# Design review: a minibinder against UPF0235 protein UT36_C4 from Peregrinibacteria

Target sequence: MDKTIPRYYRLKVIPKSSTTELVEIMSDGTLKIRVAAPPEKGKANAELIKFLSNHFGVLKTAITIVSGKSEPLKLIRITK

Starting binder sequence: QNEEYRKIVKLFIELLIEIEERMRDKENRRFVKQAIELLEKLRDGDYVEEHMETIITIVRIVLRIAANQ

Here is the predicted structure of the unmutated complex.
Amino acid sequence: MDKTIPRYYRLKVIPKSSTTELVEIMSDGTLKIRVAAPPEKGKANAELIKFLSNHFGVLKTAITIVSGKSEPLKLIRITK
Amino acid sequence: QNEEYRKIVKLFIELLIEIEERMRDKENRRFVKQAIELLEKLRDGDYVEEHMETIITIVRIVLRIAANQ
């Protein structure tokens, strides 16, 4: 029985936006995402995880910010 | 077997350090530095072999960034 292989994505996150959406896939493969939440107190990260959960069709608990929790450039792990 | 995988990860870390030094964008350079730190933690842990696919994927991400600068 095969184990689930996690997938990694680099994101560029833009907080304090009017909407939460995938803006583009940059030439280096980075997902540029606007987030309708302020960066403070983990609010932008919570909104981001909610968006990724819906976008990839996975539970929020399947999404981990591995690097860059306080940075615009983040490394995310998604386990299905 | 873990020791042989640690040697391989050391070579990946050396590669990422060279990429970091040549990275022109400050934001990308900081990202690569964080990737190096992550690889160092995985190298020094007990389960290096189990993390090899993760390590290779991170290296691939950094190589894509470098190829597009």
């Amino acid at each position: 029985m095969d184990k689930t292989i996690p997938r990694y994505y680099r994101l560029k996150v833009i907080p304090k936006s009017s909407t939460t959406e995938l803006v583009e896939i940059m030439s280096d493969g980075t997902l540029k995402i606007r987030v309708a939440a302020p960066p403070e107190k983990g609010k932008a990260n919570a909104e981001l995880i909610k968006f990724l959960s819906n976008h990839f069709g996975v539970l929020k608990t399947a999404i981990t910010i591995v690097s860059g929790k306080s940075e615009p450039l983040k490394l995310i792990r998604i386990t299905k | 077997q873990n020791e042989e995988y640690r040697k391989i990860v050391k070579l990946f870390i050396e590669l990422l350090i060279e990429i970091e030094e040549r990275m022109r964008d400050k934001e990308n350079r900081r990202f690569v530095k964080q990737a190096i730190e992550l690889l160092e933690k995985l190298r020094d842990g007990d389960y290096v072999e189990e993390h090899m696919e993760t390590i290779i994927t991170i290296v691939r991400i950094v190589l894509r960034i470098a190829a597009n600068q």

The target was UPF0235 protein UT36_C0004G0022 (shortened in the title), or possibly one domain of it, from unclassified Candidatus Peregrinibacteria. The 69-residue minibinder laid two helices across its strands and adjoining loops. Helix 2 faced target Arg10, Glu71, Leu73 and Leu75, while helix 3 ran past target Tyr8 and Arg10 to the loop holding Ser27 and Asp28. All structures and outcomes described here were computed predictions, and none was measured.

## The flanking loops and central strands

Round 1 made Arg64Glu in binder helix 3, where the arginine had grazed target Ser27, Asp28 and Gly29. The edit was predicted to destabilize the complex greatly. Glu64 lay against Asp28, so repulsion between the two carboxylates was the likely cause.

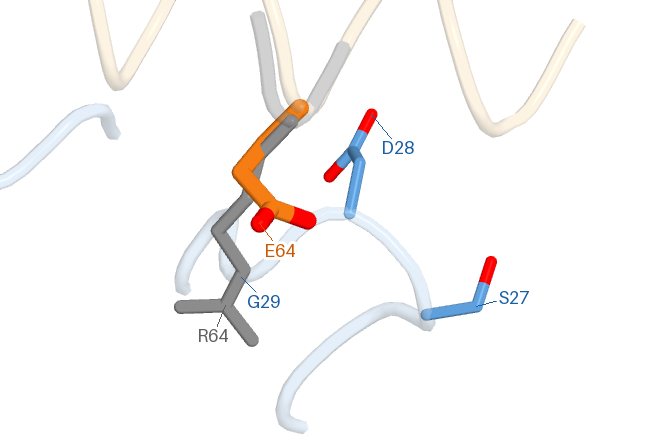
Arg64Glu beside target Ser27, Asp28 and Gly29, with the old side chain gray, the new one orange and target residues blue. These views use one predicted model apiece and draw its polar contacts as dashes; the description keeps to bonds found in a majority of the models.

Round 2 tried Arg30Val + Gln34Met + Glu53Leu. In helix 2, Arg30 had formed a salt bridge with target Glu71 and Gln34 a hydrogen bond with target Ser67; in helix 3, Glu53 had brushed target Ile5. The calculation strongly disfavored the combination. No reliable binding pose emerged, perhaps because polar partners had been removed.

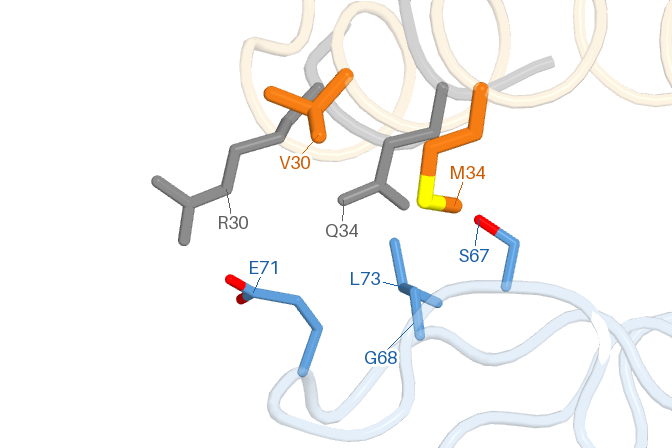
Gln34Met and Arg30Val near target Ser67, Gly68, Glu71 and Leu73.

Round 3, Glu27Asn + Arg30Met + Gln34Tyr, changed the same two helix 2 positions along with Glu27, which had paired with target Lys12 and rested on target Leu73. It was far inferior by the score. The binder's placement became uncertain, and the loss of charge pairing was one possible explanation.

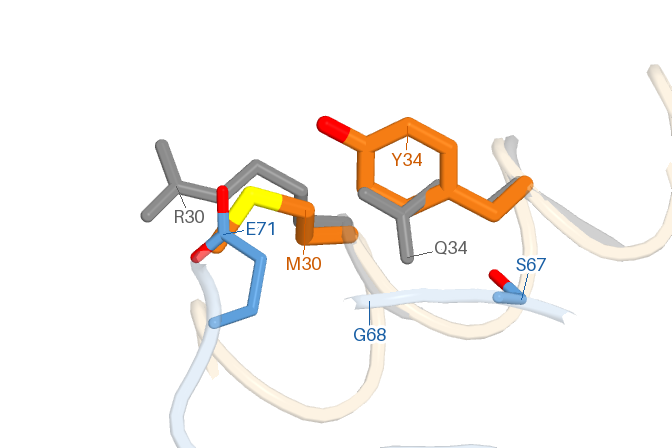
Gln34Tyr and Arg30Met overlaid on the earlier pose, with target Ser67, Gly68 and Glu71.

Round 4 combined Glu27Ala + Phe31Gln + Asn68Asp. A turn along from Glu27, Phe31 had covered target Arg10, Leu73 and Leu75, while Asn68 had hydrogen-bonded to target Ser27 and leaned on Asp28. The set was predicted to be strongly destabilizing and gave no dependable pose. Removing the aromatic ring or putting an acid near Asp28 could each have contributed.

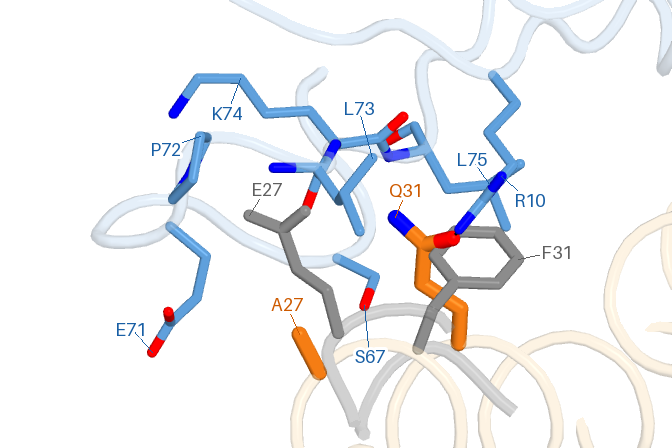
Phe31Gln and Glu27Ala with target residues including Arg10, Leu73 and Leu75.

Round 5 introduced Glu27Met + Ile65Glu + Asn68Lys, replacing side chains that had met target Lys12 and Leu73, Arg10, and the Ser27 loop, respectively. It was heavily disfavored by the calculation, and the starting design remained the current lead. Without a trustworthy pose, contacts could not explain the result.

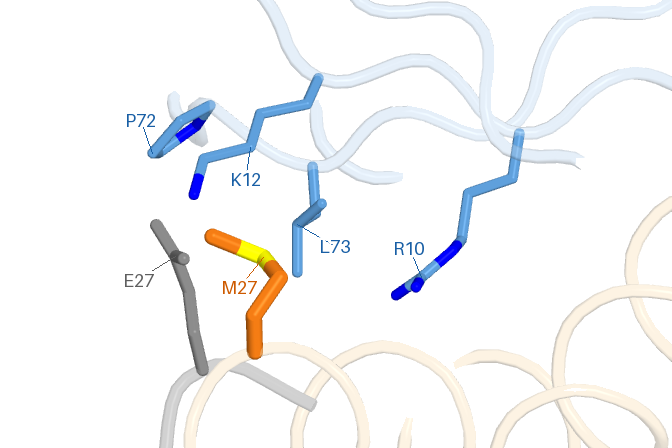
Glu27Met overlaid on the earlier pose, with target Arg10, Lys12, Pro72 and Leu73.

## Around target Tyr8 and Val66

Round 6 made Thr57Gln in helix 3, where the threonine had sat against target Tyr8. The variant was superior by the score and became the current lead. Gln57 kept that contact and hydrogen-bonded to the backbone of target Pro6 and Tyr8. Binder Ile61 also reached target Tyr9, although Gln34 lost its bond to target Ser67. The longer amide side chain probably reached backbone groups that threonine could not, anchoring the helix to the strand.

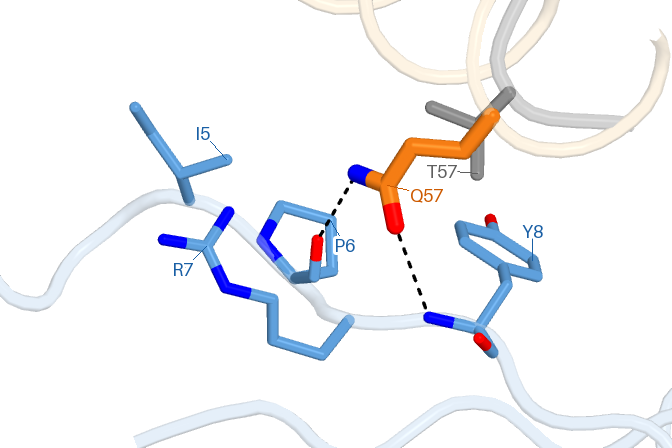
Thr57Gln alongside target Ile5, Pro6, Arg7 and Tyr8.

Round 7 tested Leu38Val + Glu50Val + Ile65Val. Leu38 in helix 2 had touched target Val66, Ile65 had touched target Arg10, and the loop residue Glu50 had no lasting partner on the target. The calculation favored the set, and all three edits joined the current lead.

Val38 and Val65 kept their predecessors' partners, and Val50 still made no steady contact. Elsewhere, Gln57 settled against target Arg7 and Ile58 against target Tyr8, while Arg64 hydrogen-bonded to the backbone of target Asp28. Smaller side chains may have let the helices seat more closely, but no single edit could be credited.

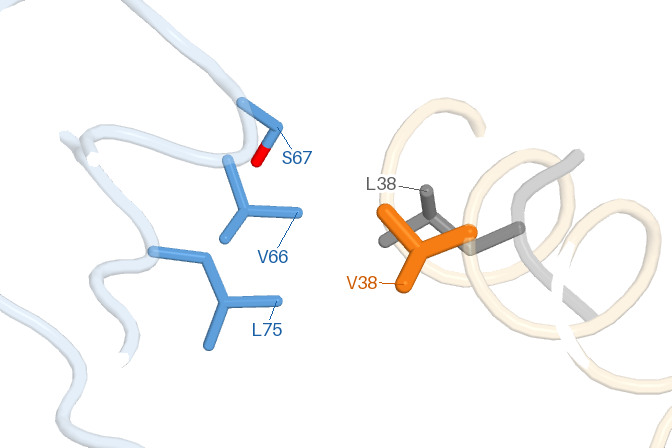
Leu38Val facing target Val66, Ser67 and Leu75.

Round 8 applied Gln34Trp + Arg64Ile + Val65Gln. By then Gln34 only skimmed target Ser67, Gly68 and Glu71, whereas Arg64 held the target's Asp28 backbone and Val65 lay on its Arg10. The variant was far inferior by the score and could not be placed reliably. Isoleucine could not have supplied the arginine's hydrogen bond, though added bulk at 34 or polarity at 65 might also have mattered.

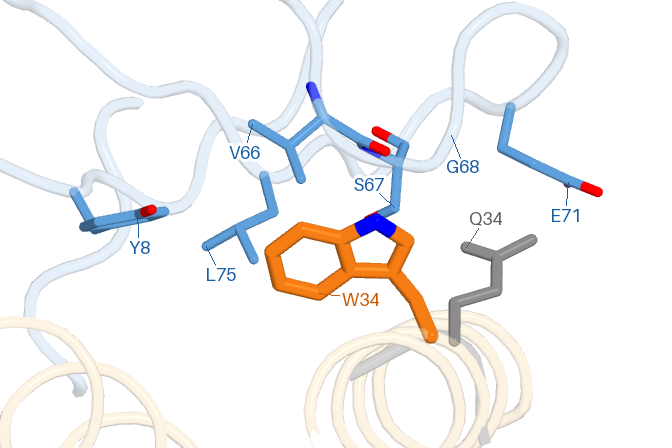
Gln34Trp overlaid on the earlier pose, near target Val66, Ser67, Gly68 and Glu71.

## The Leu73 patch and its charged neighbors

Round 9 made Arg30Lys + Phe31Trp + Arg64Lys, at positions that had engaged target Glu71, the patch of Arg10, Leu73 and Leu75, and Asp28, respectively. Predicted stability was about unchanged, and the edits were not kept. Lys30 preserved the salt bridge and Trp31 covered the same patch, while Lys64 touched Asp28 without the backbone bond. Binder Val38 gained contact with target Leu75, but packing on target Tyr9 and Ser27 was lost. Conserving charge and aromatic character apparently sufficed.

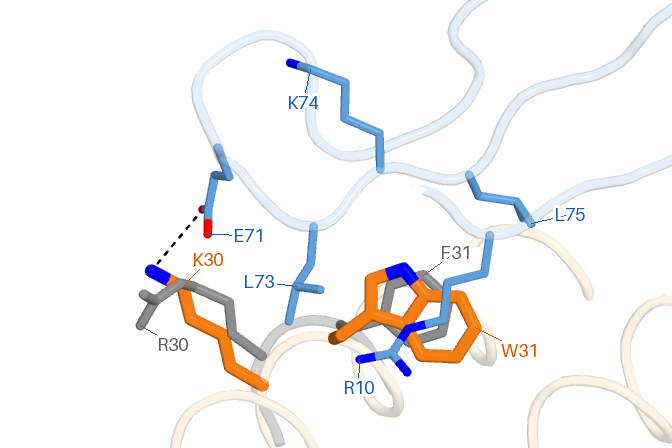
Phe31Trp and Arg30Lys with target Arg10, Glu71, Leu73, Lys74 and Leu75.

Round 10 tried Phe31Leu + Glu53His + Asn68Gly. Phe31 had covered that patch and Asn68 had bonded to target Ser27; Glu53, in the current lead, touched target Ile5 and formed a salt bridge with Arg7. A large destabilization was predicted, with no credible pose. The ring, the charge and the amide disappeared together, so their shares could not be separated.

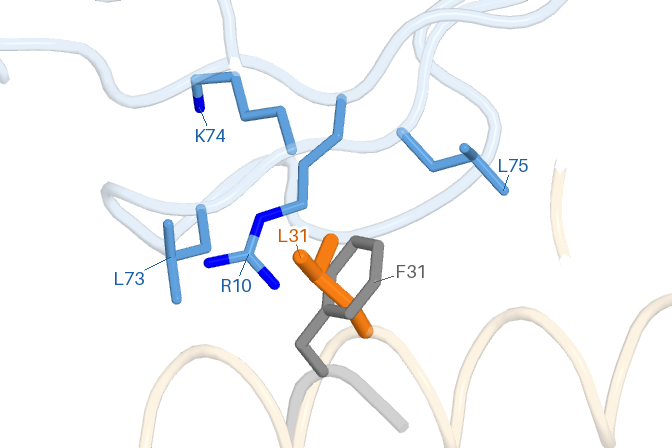
Phe31Leu overlaid on the earlier pose, with target Arg10, Leu73, Lys74 and Leu75.

Round 11 brought Glu27Gln + Arg30Val + Ile58Arg, replacing the partners of target Leu73, Glu71 and Tyr8, respectively. The calculation strongly disfavored it and left the binding geometry unresolved. A long, charged side chain at the hydrophobic position 58 was a plausible cause, as was valine opposite Glu71.

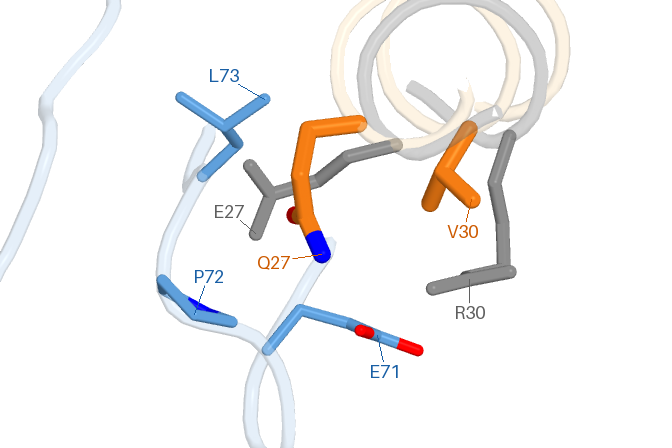
Glu27Gln and Arg30Val overlaid on the earlier pose, with target Glu71, Pro72 and Leu73.

Round 12 changed only the salt-bridge partner of target Glu71, through Arg30His. The variant was about level by the score and was not adopted. His30 rested on Glu71 without the salt bridge, and binder His51 picked up target Ile5. The charge pair therefore seemed dispensable when packing remained.

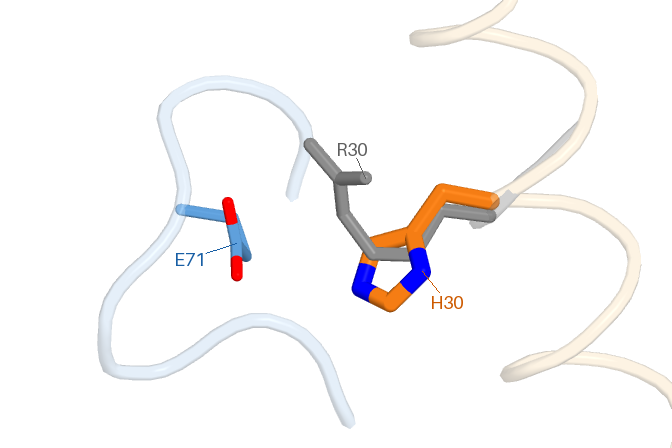
Arg30His next to target Glu71.

## Around target Arg7 and Arg10

Round 13 combined Leu42Lys + Glu53Asp + Val65Ala. Leu42 in helix 2 had made no persistent target contact, Glu53 had engaged target Ile5 and Arg7, and Val65 had met target Arg10. The calculation showed no clear preference, so the current lead stood.

Asp53 lost the salt bridge, Ala65 hardly reached the target, and Lys42 approached the like-charged target Arg77. Two gains may have compensated: binder Glu27 touched target Pro72, and Gln34 hydrogen-bonded to the backbone of target Gly68.

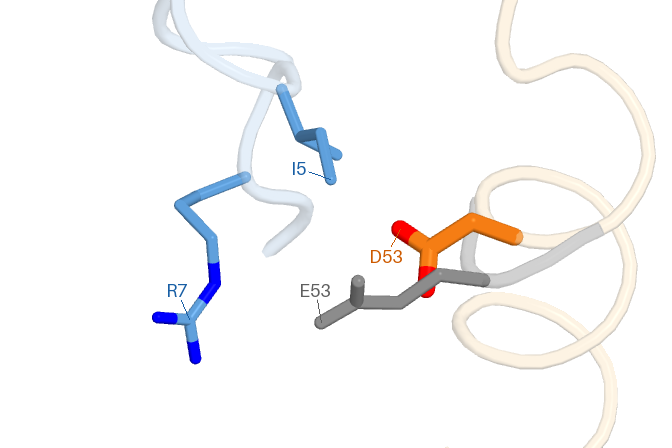
Glu53Asp beside target Ile5 and Arg7.

Round 14 made Asn28Ser in helix 2, where the asparagine had hydrogen-bonded to target Arg10. This edit was predicted to destabilize the complex severely. Ser28 scarcely reached Arg10, and binder Arg30, Phe31 and Asn68 lost their packing against target Glu71, Leu73 and Ser27, respectively. Serine was probably too short to maintain a bond that helped position the wider interface.

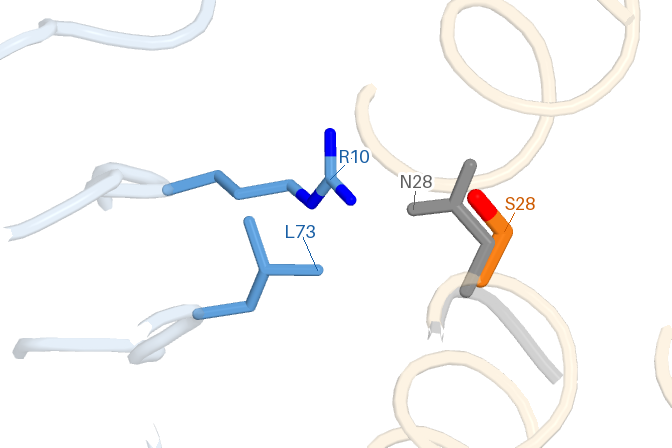
Asn28Ser with target Arg10 and Leu73.

Round 15 tested Glu53Gln + Gln57Arg + Ile58Val. Glu53 had paired with target Arg7, Gln57 had bonded to the backbone of target Pro6 and Tyr8, and Ile58 had lain against Tyr8. The result was inferior by the score.

Gln53 kept only its contact with target Ile5, and Val58 still met Tyr8. Arg57 bonded to the backbone of Ile5 and Pro6 but sat close to Arg7. Farther along, binder Arg64 lost its backbone bond and Asn68 its packing on target Ser27. Removing an acid and adding a positive charge near Arg7 likely worked against the complex.

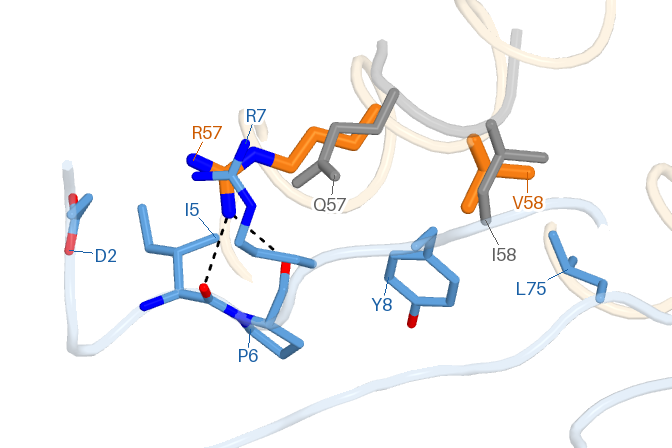
Gln57Arg and Ile58Val with target residues including Ile5, Pro6, Arg7 and Tyr8.

Round 16 made Glu27Asp, shortening a side chain that had rested on target Leu73. It was roughly equal by the score and was not carried forward. Asp27 only grazed Leu73, which suggested that this contact contributed little.

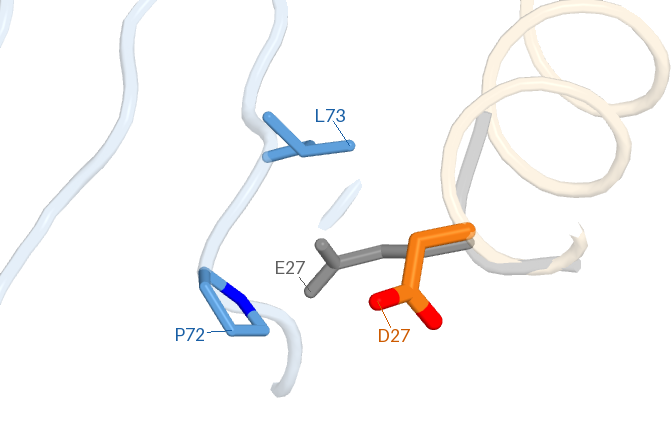
Glu27Asp near target Pro72 and Leu73.

## The interface as a whole

The best design carried Leu38Val + Glu50Val + Thr57Gln + Ile65Val. It was far superior to the start by the score, and its interface was predicted with confidence.

Final binder sequence: QNEEYRKIVKLFIELLIEIEERMRDKENRRFVKQAIEVLEKLRDGDYVEVHMETIIQIVRIVLRVAANQ

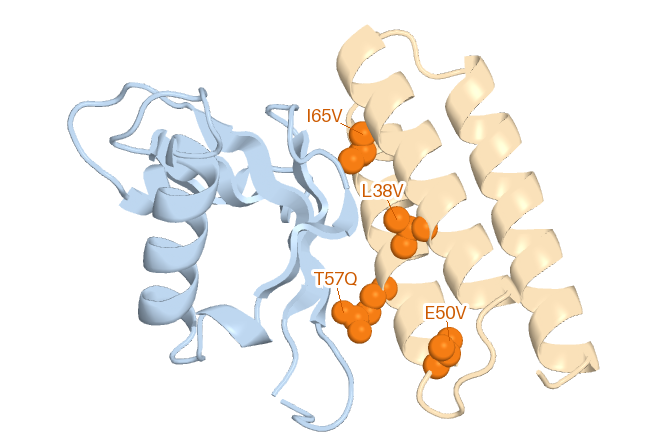
The final complex, with the target pale blue, the binder pale orange and side chains that differ from the start as orange spheres.

The predictions favored two binder amides, each supported by a single edit: Asn28 for target Arg10, and Gln57 for the backbone of target Pro6 and Tyr8. Combined edits pointed less directly to an aromatic residue at 31 over target Leu73 and Leu75, a hydrophobic residue at 58, compact nonpolar residues at 38 and 65, and asparagine at 68 for target Ser27. Binder position 30 accepted arginine, lysine or histidine opposite target Glu71, and position 64 suited arginine or lysine beside target Asp28.

The clearest things to avoid in the binder were glutamate at 64 and serine at 28. On weaker evidence, the predictions also argued against arginine at 57 or 58, polar residues at 65, and loss of the ring at 31.